# Reading a nanobody's interface with acylphosphatase

Our target was an acylphosphatase from Bacteroidota, a small enzyme that hydrolyses acyl phosphates. The site spanned two helical stretches and nearby loops, mixing hydrophobic side chains with many acidic ones.

Here is the target: MPTIHLVIKGKVQGVFFRATAKDVAKALDLKGWVKNTPEGDVEVLATGDEDAIRQFIEWSKRGPDKALVSSVAVTSLNEKPFNDFRIIRG

And here is the starting nanobody: QVQLVESGGGVVQPGRSLRLSCAASGFTSEVLQMGWYRQAPGKQRELVARILIRIGRTNYADSVKGRFTISRDNSKNTMYLQMNSLKPEDTAVYYCAAFTLLPGGGLAAHWGQGTQVTVSS

Co-folded model of the target and the binder:
Amino acid sequence: MPTIHLVIKGKVQGVFFRATAKDVAKALDLKGWVKNTPEGDVEVLATGDEDAIRQFIEWSKRGPDKALVSSVAVTSLNEKPFNDFRIIRG
Amino acid sequence: QVQLVESGGGVVQPGRSLRLSCAASGFTSEVLQMGWYRQAPGKQRELVARILIRIGRTNYADSVKGRFTISRDNSKNTMYLQMNSLKPEDTAVYYCAAFTLLPGGGLAAHWGQGTQVTVSS
């Protein structure tokens, strides 16, 4: 299964982005994590089916209502297995 | 308005089969997942089986693997749960569920009313 890394920039912290991302990722059977970065971004690592990942990326370009996403940088990685999808807190 | 209506529950003896149906209508947003959940008296609601709508992948709880099969009839917008080799431990209220992606970026859960399955001698 593919693994991707996302860096989501914009007004994306303090707007429920991580909580909403966890809910969406779990509904798509994605494993991995989401976190806030010190730079003000949201960072995601996700492993799952290719089509499920595409759906997640589509969602992340808009995010929750209060978010203002300016960019989503996507990097493909070697497969990394995870058992769950978690929010990582600094 | 999203509506999920379950049917097919009942009382059966151990080792017998039941087939649950979930008629779905009213979706206005993309459906990410549909599934069957169950809740036994005094326990939390648990996942039994699910299907990811876009890709068709299915997942099952370990306790039902090899005995239960989830399926969909695309033409009738109906989801089924075939339950074979039923055990008393399968006794629960079974709920049809759907998870949709809201236009505002959040996730909405939709639940049916539930149908009782009782497995006893």
């Amino acid at each position: 299964m593919p693994t991707i890394h996302l860096v989501i920039k914009g007004k994306v912290q303090g707007v429920f982005f991580r909580a909403t991302a966890k809910d969406v990722a779990k509904a798509l059977d994605l494993k991995g994590w989401v976190k806030n970065t010190p730079e003000g971004d949201v960072e995601v690592l996700a492993t799952g089916d290719e089509d499920a990942i595409r759906q997640f990326i589509e969602w992340s370009k808009r995010g929750p209502d209060k978010a203002l996403v300016s960019s989503v940088a996507v990097t493909s990685l070697n497969e990394k297995p995870f058992n769950d999808f978690r929010i990582i807190r600094g | 308005q999203v509506q999920l209506v379950e049917s097919g529950g009942g009382v059966v003896q151990p080792g017998r089969s039941l087939r649950l149906s979930c008629a779905a209508s009213g979706f206005t947003s993309e459906v990410l997942q549909m599934g069957w959940y169950r809740q036994a008296p005094g326990k939390q609601r648990e996942l039994v089986a699910r299907i990811l709508i876009r890709i068709g992948r299915t997942n099952y709880a370990d306790s039902v693997k090899g005995r239960f099969t989830i399926s969909r009839d695309n033409s009738k917008n109906t989801m089924y749960l075939q339950m074979n080799s039923l055990k008393p431990e399968d006794t629960a209220v079974y709920y049809c569920a759907a998870f949709t992606l809201l236009p505002g970026g959040g996730l909405a859960a939709h639940w049916g009313q539930g149908t009782q399955v009782t497995v006893s001698s």

We'll number residues sequentially along each chain, without an antibody scheme. Keep in mind that every structure and every change in binding came from computation, and nothing was measured. Each candidate was built on, and compared with, the best design so far, which we'll call the baseline.

## 1. L32M

We begin in CDR1 with L32M, which came out far behind in the prediction. The leucine had rested against target L28. With methionine, the nanobody could not be placed reliably, so we can only infer that leucine's shape suited this spot.

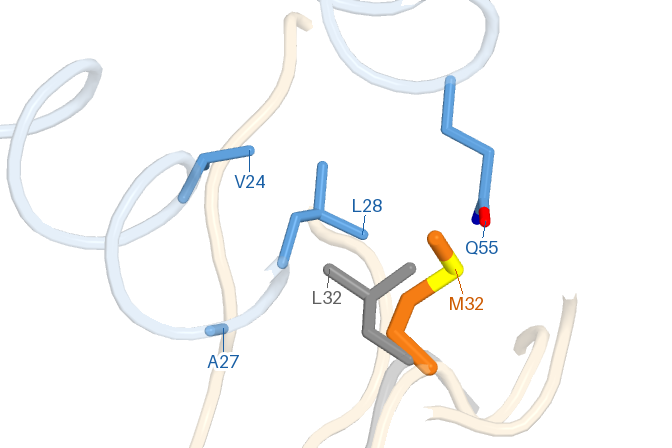
L32M overlaid on the baseline pose, with the old side chain gray, the new one orange, and target V24, A27, L28 and Q55 blue. Dashes in these pictures mark polar contacts in a single prediction; some don't hold up in repeat predictions, and the text doesn't count them.

## 2. R54H

In CDR2, R54H ranked lower. Arginine had lain against target Q55, hydrogen-bonded to it and formed a salt bridge with target E58. Histidine is shorter and mostly neutral, but the candidate's pose was too uncertain to show what mattered.

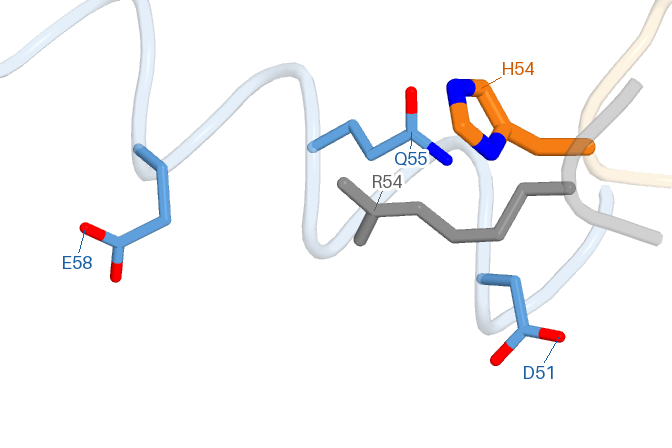
R54H beside target D51, Q55 and E58.

## 3. G106Y

The CDR3 mutation G106Y brought a large predicted gain. Glycine had only grazed target T20, whereas tyrosine packed against target P64 and hydrogen-bonded to target D65. Binder I55 also picked up target A52. An aromatic ring sits well against proline, and a polar tip probably suited this acidic loop. This candidate became the baseline.

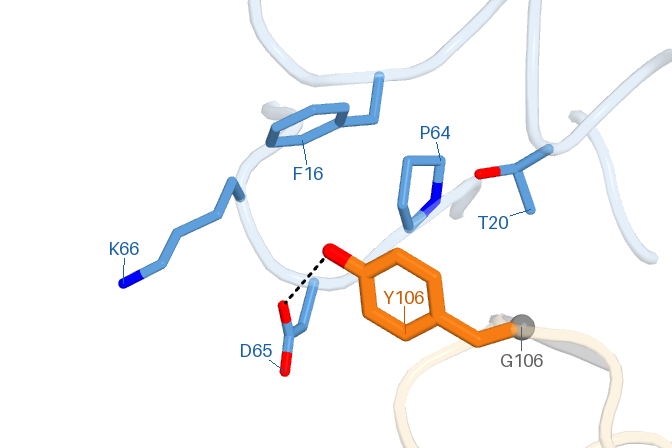
G106Y among target F16, T20, P64, D65 and K66.

## 4. L32D and L107H

Together, L32D and L107H were expected to reduce affinity sharply. Both leucines had covered one target helix, L32 at its A27 and L28, and CDR3's L107 at its D23 and A27. No dependable pose emerged. Burying polar groups there was plausibly costly, though we can't divide the blame.

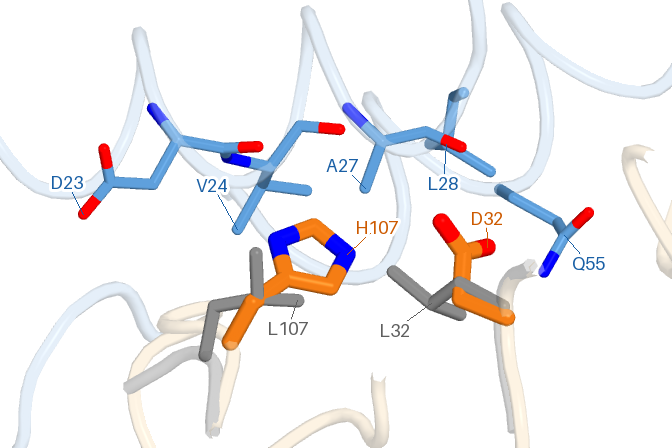
L32D and L107H overlaid on the baseline pose, near target D23, A27 and L28.

## 5. Q33S

Back in CDR1, Q33S came out ahead in the prediction. Serine kept glutamine's hydrogen bond to the backbone of target A27, and binder F99 now leaned on that alanine too. Meanwhile, binder E30 lost its hydrogen bond to target Q55, and binder I55 left target A52. Perhaps making the same bond with less bulk allowed a closer fit. S33 joined Y106 in the baseline.

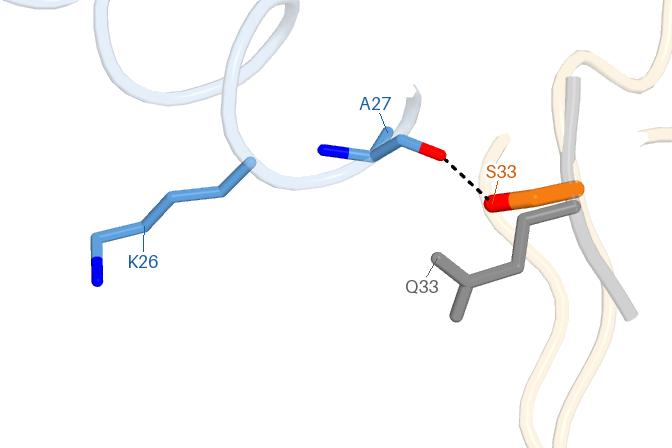
Q33S next to target K26 and A27.

## 6. L52P and R57K

The candidate carrying L52P and R57K, both in CDR2, ranked far lower. L52 had touched target L28, and R57 had formed a salt bridge with target D49. Lysine preserves the charge, while proline can distort a backbone, but with two mutations and no trustworthy pose, the cause stayed open.

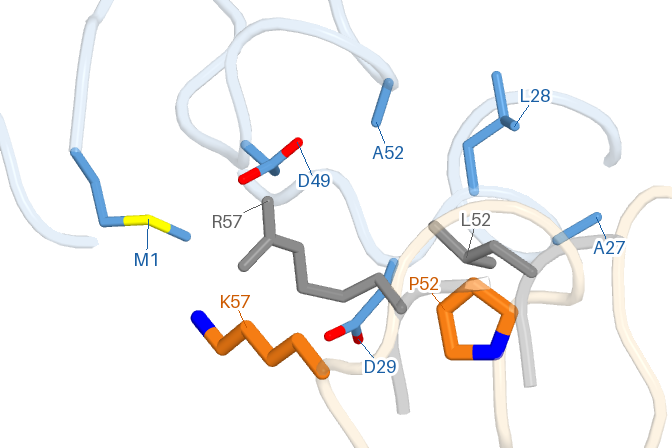
L52P and R57K with target M1, L28, D29 and D49.

## 7. R54H and Y106H

Pairing R54H with Y106H produced a large predicted loss. H54 gave up the salt bridge to target E58 and scarcely reached target Q55. H106 stayed against target P64, but its hydrogen bond moved from target D65 to T20. Binder I55 regained target A52. R54H had already ranked lower alone, so we can't assign this loss to removing the tyrosine.

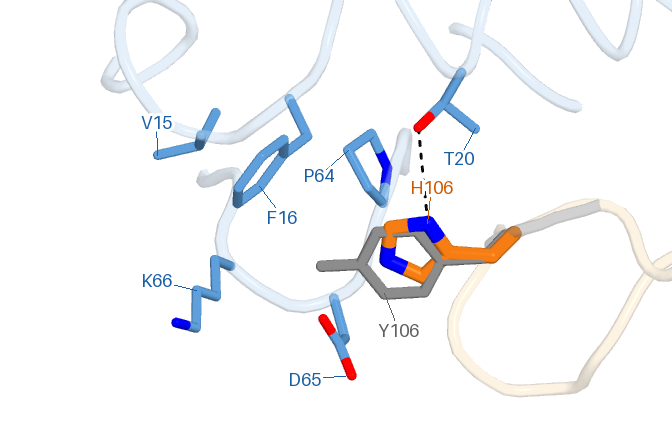
Y106H near target T20, P64 and D65.

## 8. S33A

S33A was expected to make a much weaker binder. Without the hydroxyl, the hydrogen bond to target A27's backbone disappeared, leaving only a glancing contact. Binder I55 gained packing with target D49, and binder N59 a hydrogen bond to target D29, yet these didn't compensate. That suggests the small polar group was an important anchor.

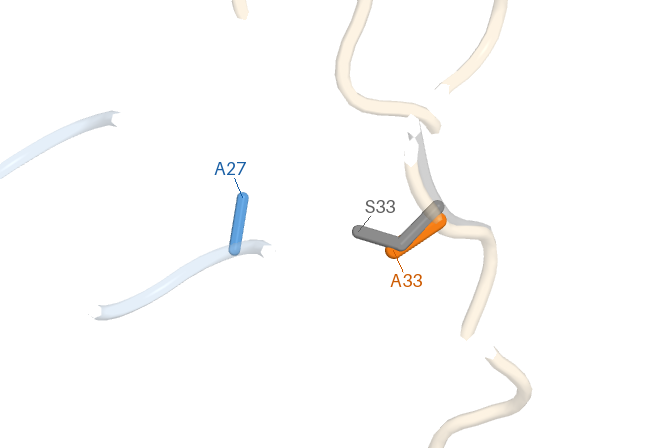
S33A beside target A27.

## 9. R50Y

R50Y, in CDR2, came out behind in the prediction. Arginine had packed against target D29, formed a salt bridge with it and hydrogen-bonded to target K26's backbone. Tyrosine still touched D29 and hydrogen-bonded to it, so the missing charge or backbone bond was the likely cost.

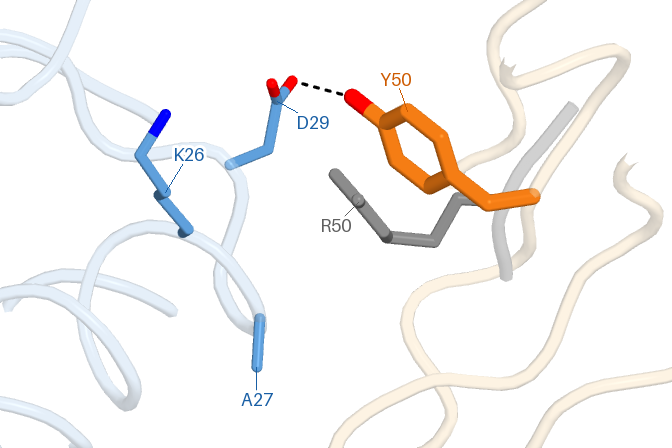
R50Y facing target K26, A27 and D29.

## 10. R54P

With R54P, the nanobody ranked far lower. Arginine's packing on target Q55 dwindled to a faint touch, and its salt bridge to target E58 vanished. Proline offered this helix little surface and may also have strained the CDR2 loop.

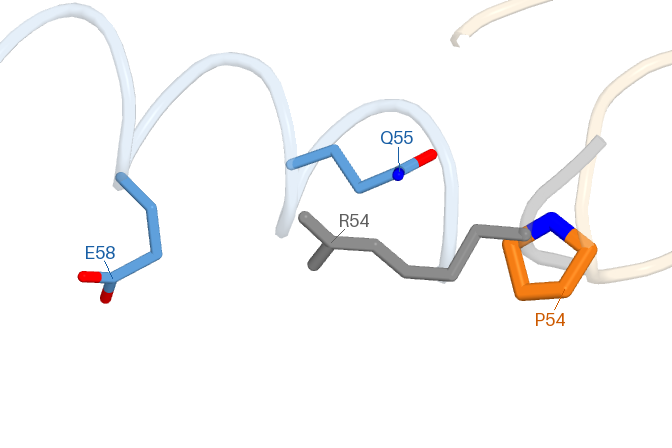
R54P alongside target Q55 and E58.

## 11. G104Y

In CDR3, G104Y was expected to reduce affinity greatly. Yet tyrosine kept glycine's backbone-to-backbone hydrogen bond with target D65 and even added packing there. The contacts don't explain this result. One possibility is that the loop needed a conformation that glycine adopts more easily.

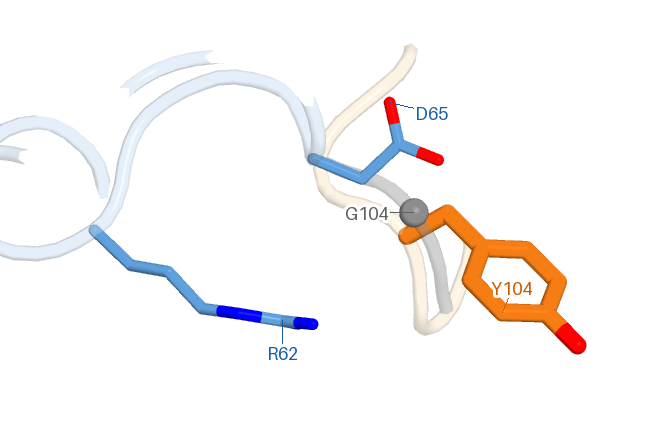
G104Y near target R62 and D65.

## 12. L101H and G104I

Two CDR3 mutations, L101H and G104I, fell far behind in the prediction. In the baseline, L101 sat against target W59 and G104 bonded to target D65's backbone. The candidate's placement was uncertain. Poorer hydrophobic packing, a stiffer loop or both could have been responsible.

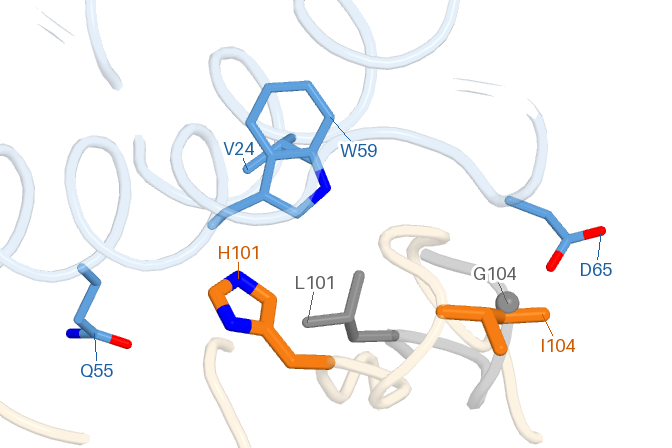
L101H and G104I with target V24, Q55, W59 and D65.

## 13. I55S and R57F

In CDR2, I55S with R57F was expected to enhance affinity. Serine kept isoleucine's contact with target D51 and added a hydrogen bond to target D49. Phenylalanine replaced arginine's salt bridge to D49 with packing against that residue and target M1. The pair may have swapped polar and nonpolar roles, though neither mutation was tested alone.

Elsewhere, binder R54 and N59 gained hydrogen bonds to target Q55 and D29 respectively, while binder R50 came near the like charge of target K31. Both mutations entered the baseline.

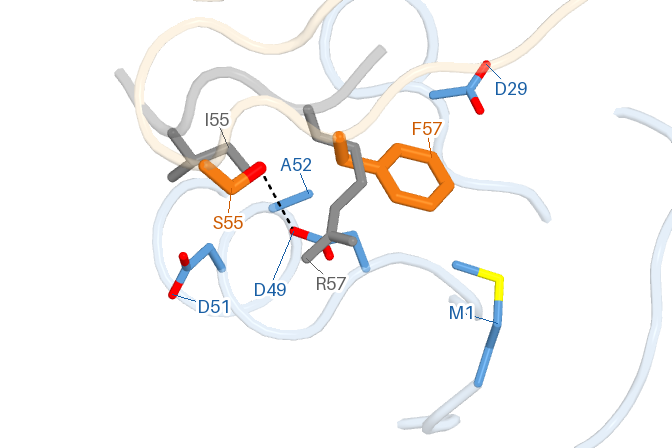
I55S and R57F among target M1, D49 and D51.

## 14. L32Y

L32Y gave a large predicted loss. Leucine had been lying against target L28, and with tyrosine no convincing pose was found. Recall that methionine also ranked far lower, as did aspartate within a pair. This looks like a snug fit around leucine.

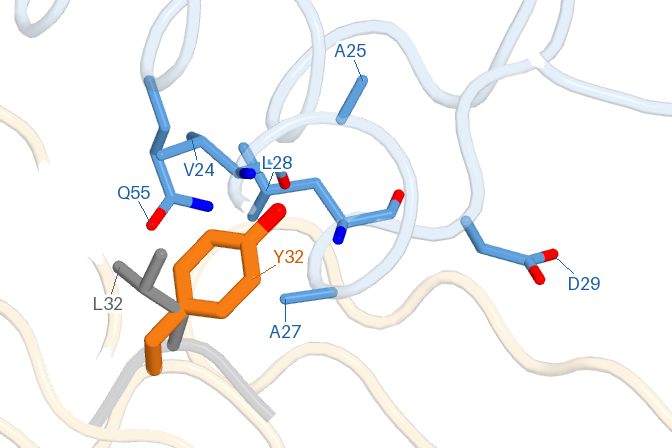
L32Y overlaid on the baseline pose, near target V24, A27, L28 and Q55.

## 15. G105W

G105W, in CDR3, ranked far below the baseline. Tryptophan retained the backbone hydrogen bond to target W59 and spread across target E58, W59 and R62. But binder R54 lost its hydrogen bond to target Q55, as did binder Y106 to target D65. The bulky ring may have made its contacts at its neighbours' expense.

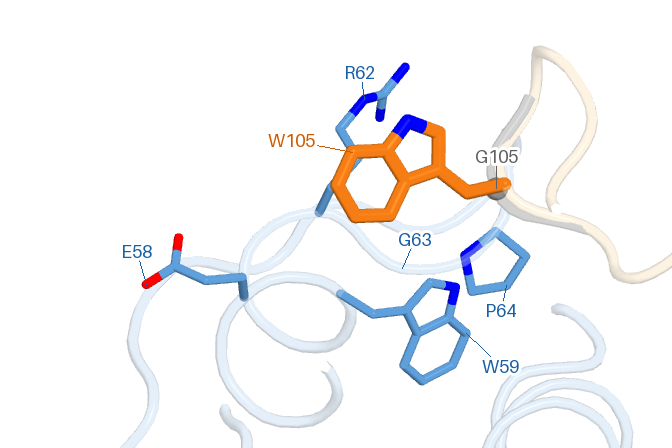
G105W beside target E58, W59 and R62.

## 16. R54P

On the updated baseline, R54P was again expected to be a weaker binder, though by a smaller margin. Proline merely brushed target Q55, losing arginine's hydrogen bond there and its salt bridge to target E58. Binder R50 no longer sat close to target K31, but any relief from repulsion was apparently insufficient.

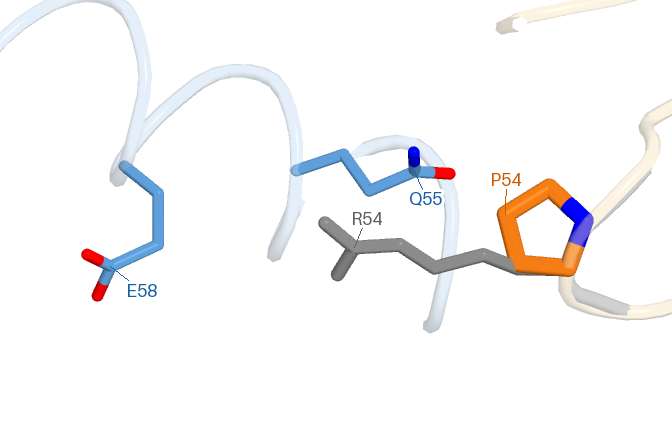
R54P with target Q55 and E58.

## 17. R54V

R54V came out about level in the prediction. Valine gave up the same hydrogen bond and salt bridge, but packed against target D51 and Q55. So the charge seemed dispensable if suitable packing took its place, which neither histidine nor proline had shown. The baseline kept its arginine.

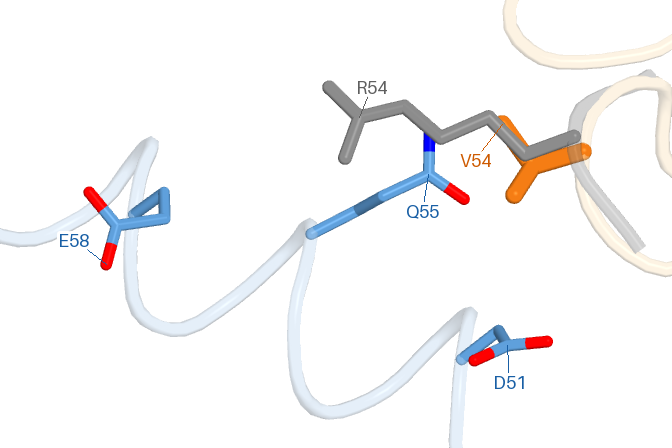
R54V near target D51, Q55 and E58.

## What this target wants from a binder

The best design was candidate 13, which carried Q33S, I55S, R57F and G106Y and ranked far higher than the start.

Here is its sequence: QVQLVESGGGVVQPGRSLRLSCAASGFTSEVLSMGWYRQAPGKQRELVARILIRSGFTNYADSVKGRFTISRDNSKNTMYLQMNSLKPEDTAVYYCAAFTLLPGGYLAAHWGQGTQVTVSS

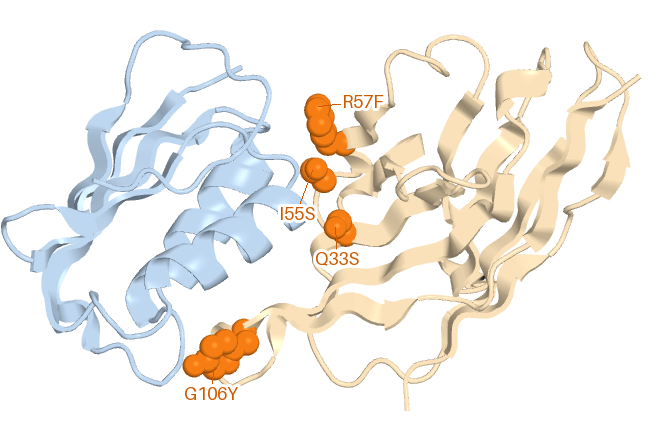
The final complex, with the target pale blue, the binder pale orange and side chains that differ from the start as orange spheres.

So what should you take away? At the helix bearing target A27 and L28, the predictions favored hydrophobic cover from binder L32, L52, F99 and L107, with serine at binder position 33 bonding to the backbone. Next to that, they preferred arginine over tyrosine at binder position 50, opposite target D29.

Around target M1, D49 and D51, they favored a small polar residue at binder position 55 paired with an aromatic one at 57. Binder position 54 did best with a side chain that packed against target Q55, whether arginine or valine. In CDR3, the favored arrangement put leucine at 101 against target W59, glycines at 104 and 105 making backbone hydrogen bonds, and tyrosine at 106 reaching target P64 and D65.

The predictions argued against replacing binder L32, removing the hydroxyl at 33, putting proline or histidine at 54, or loading those two glycine positions with large rings, even where the rings added contacts.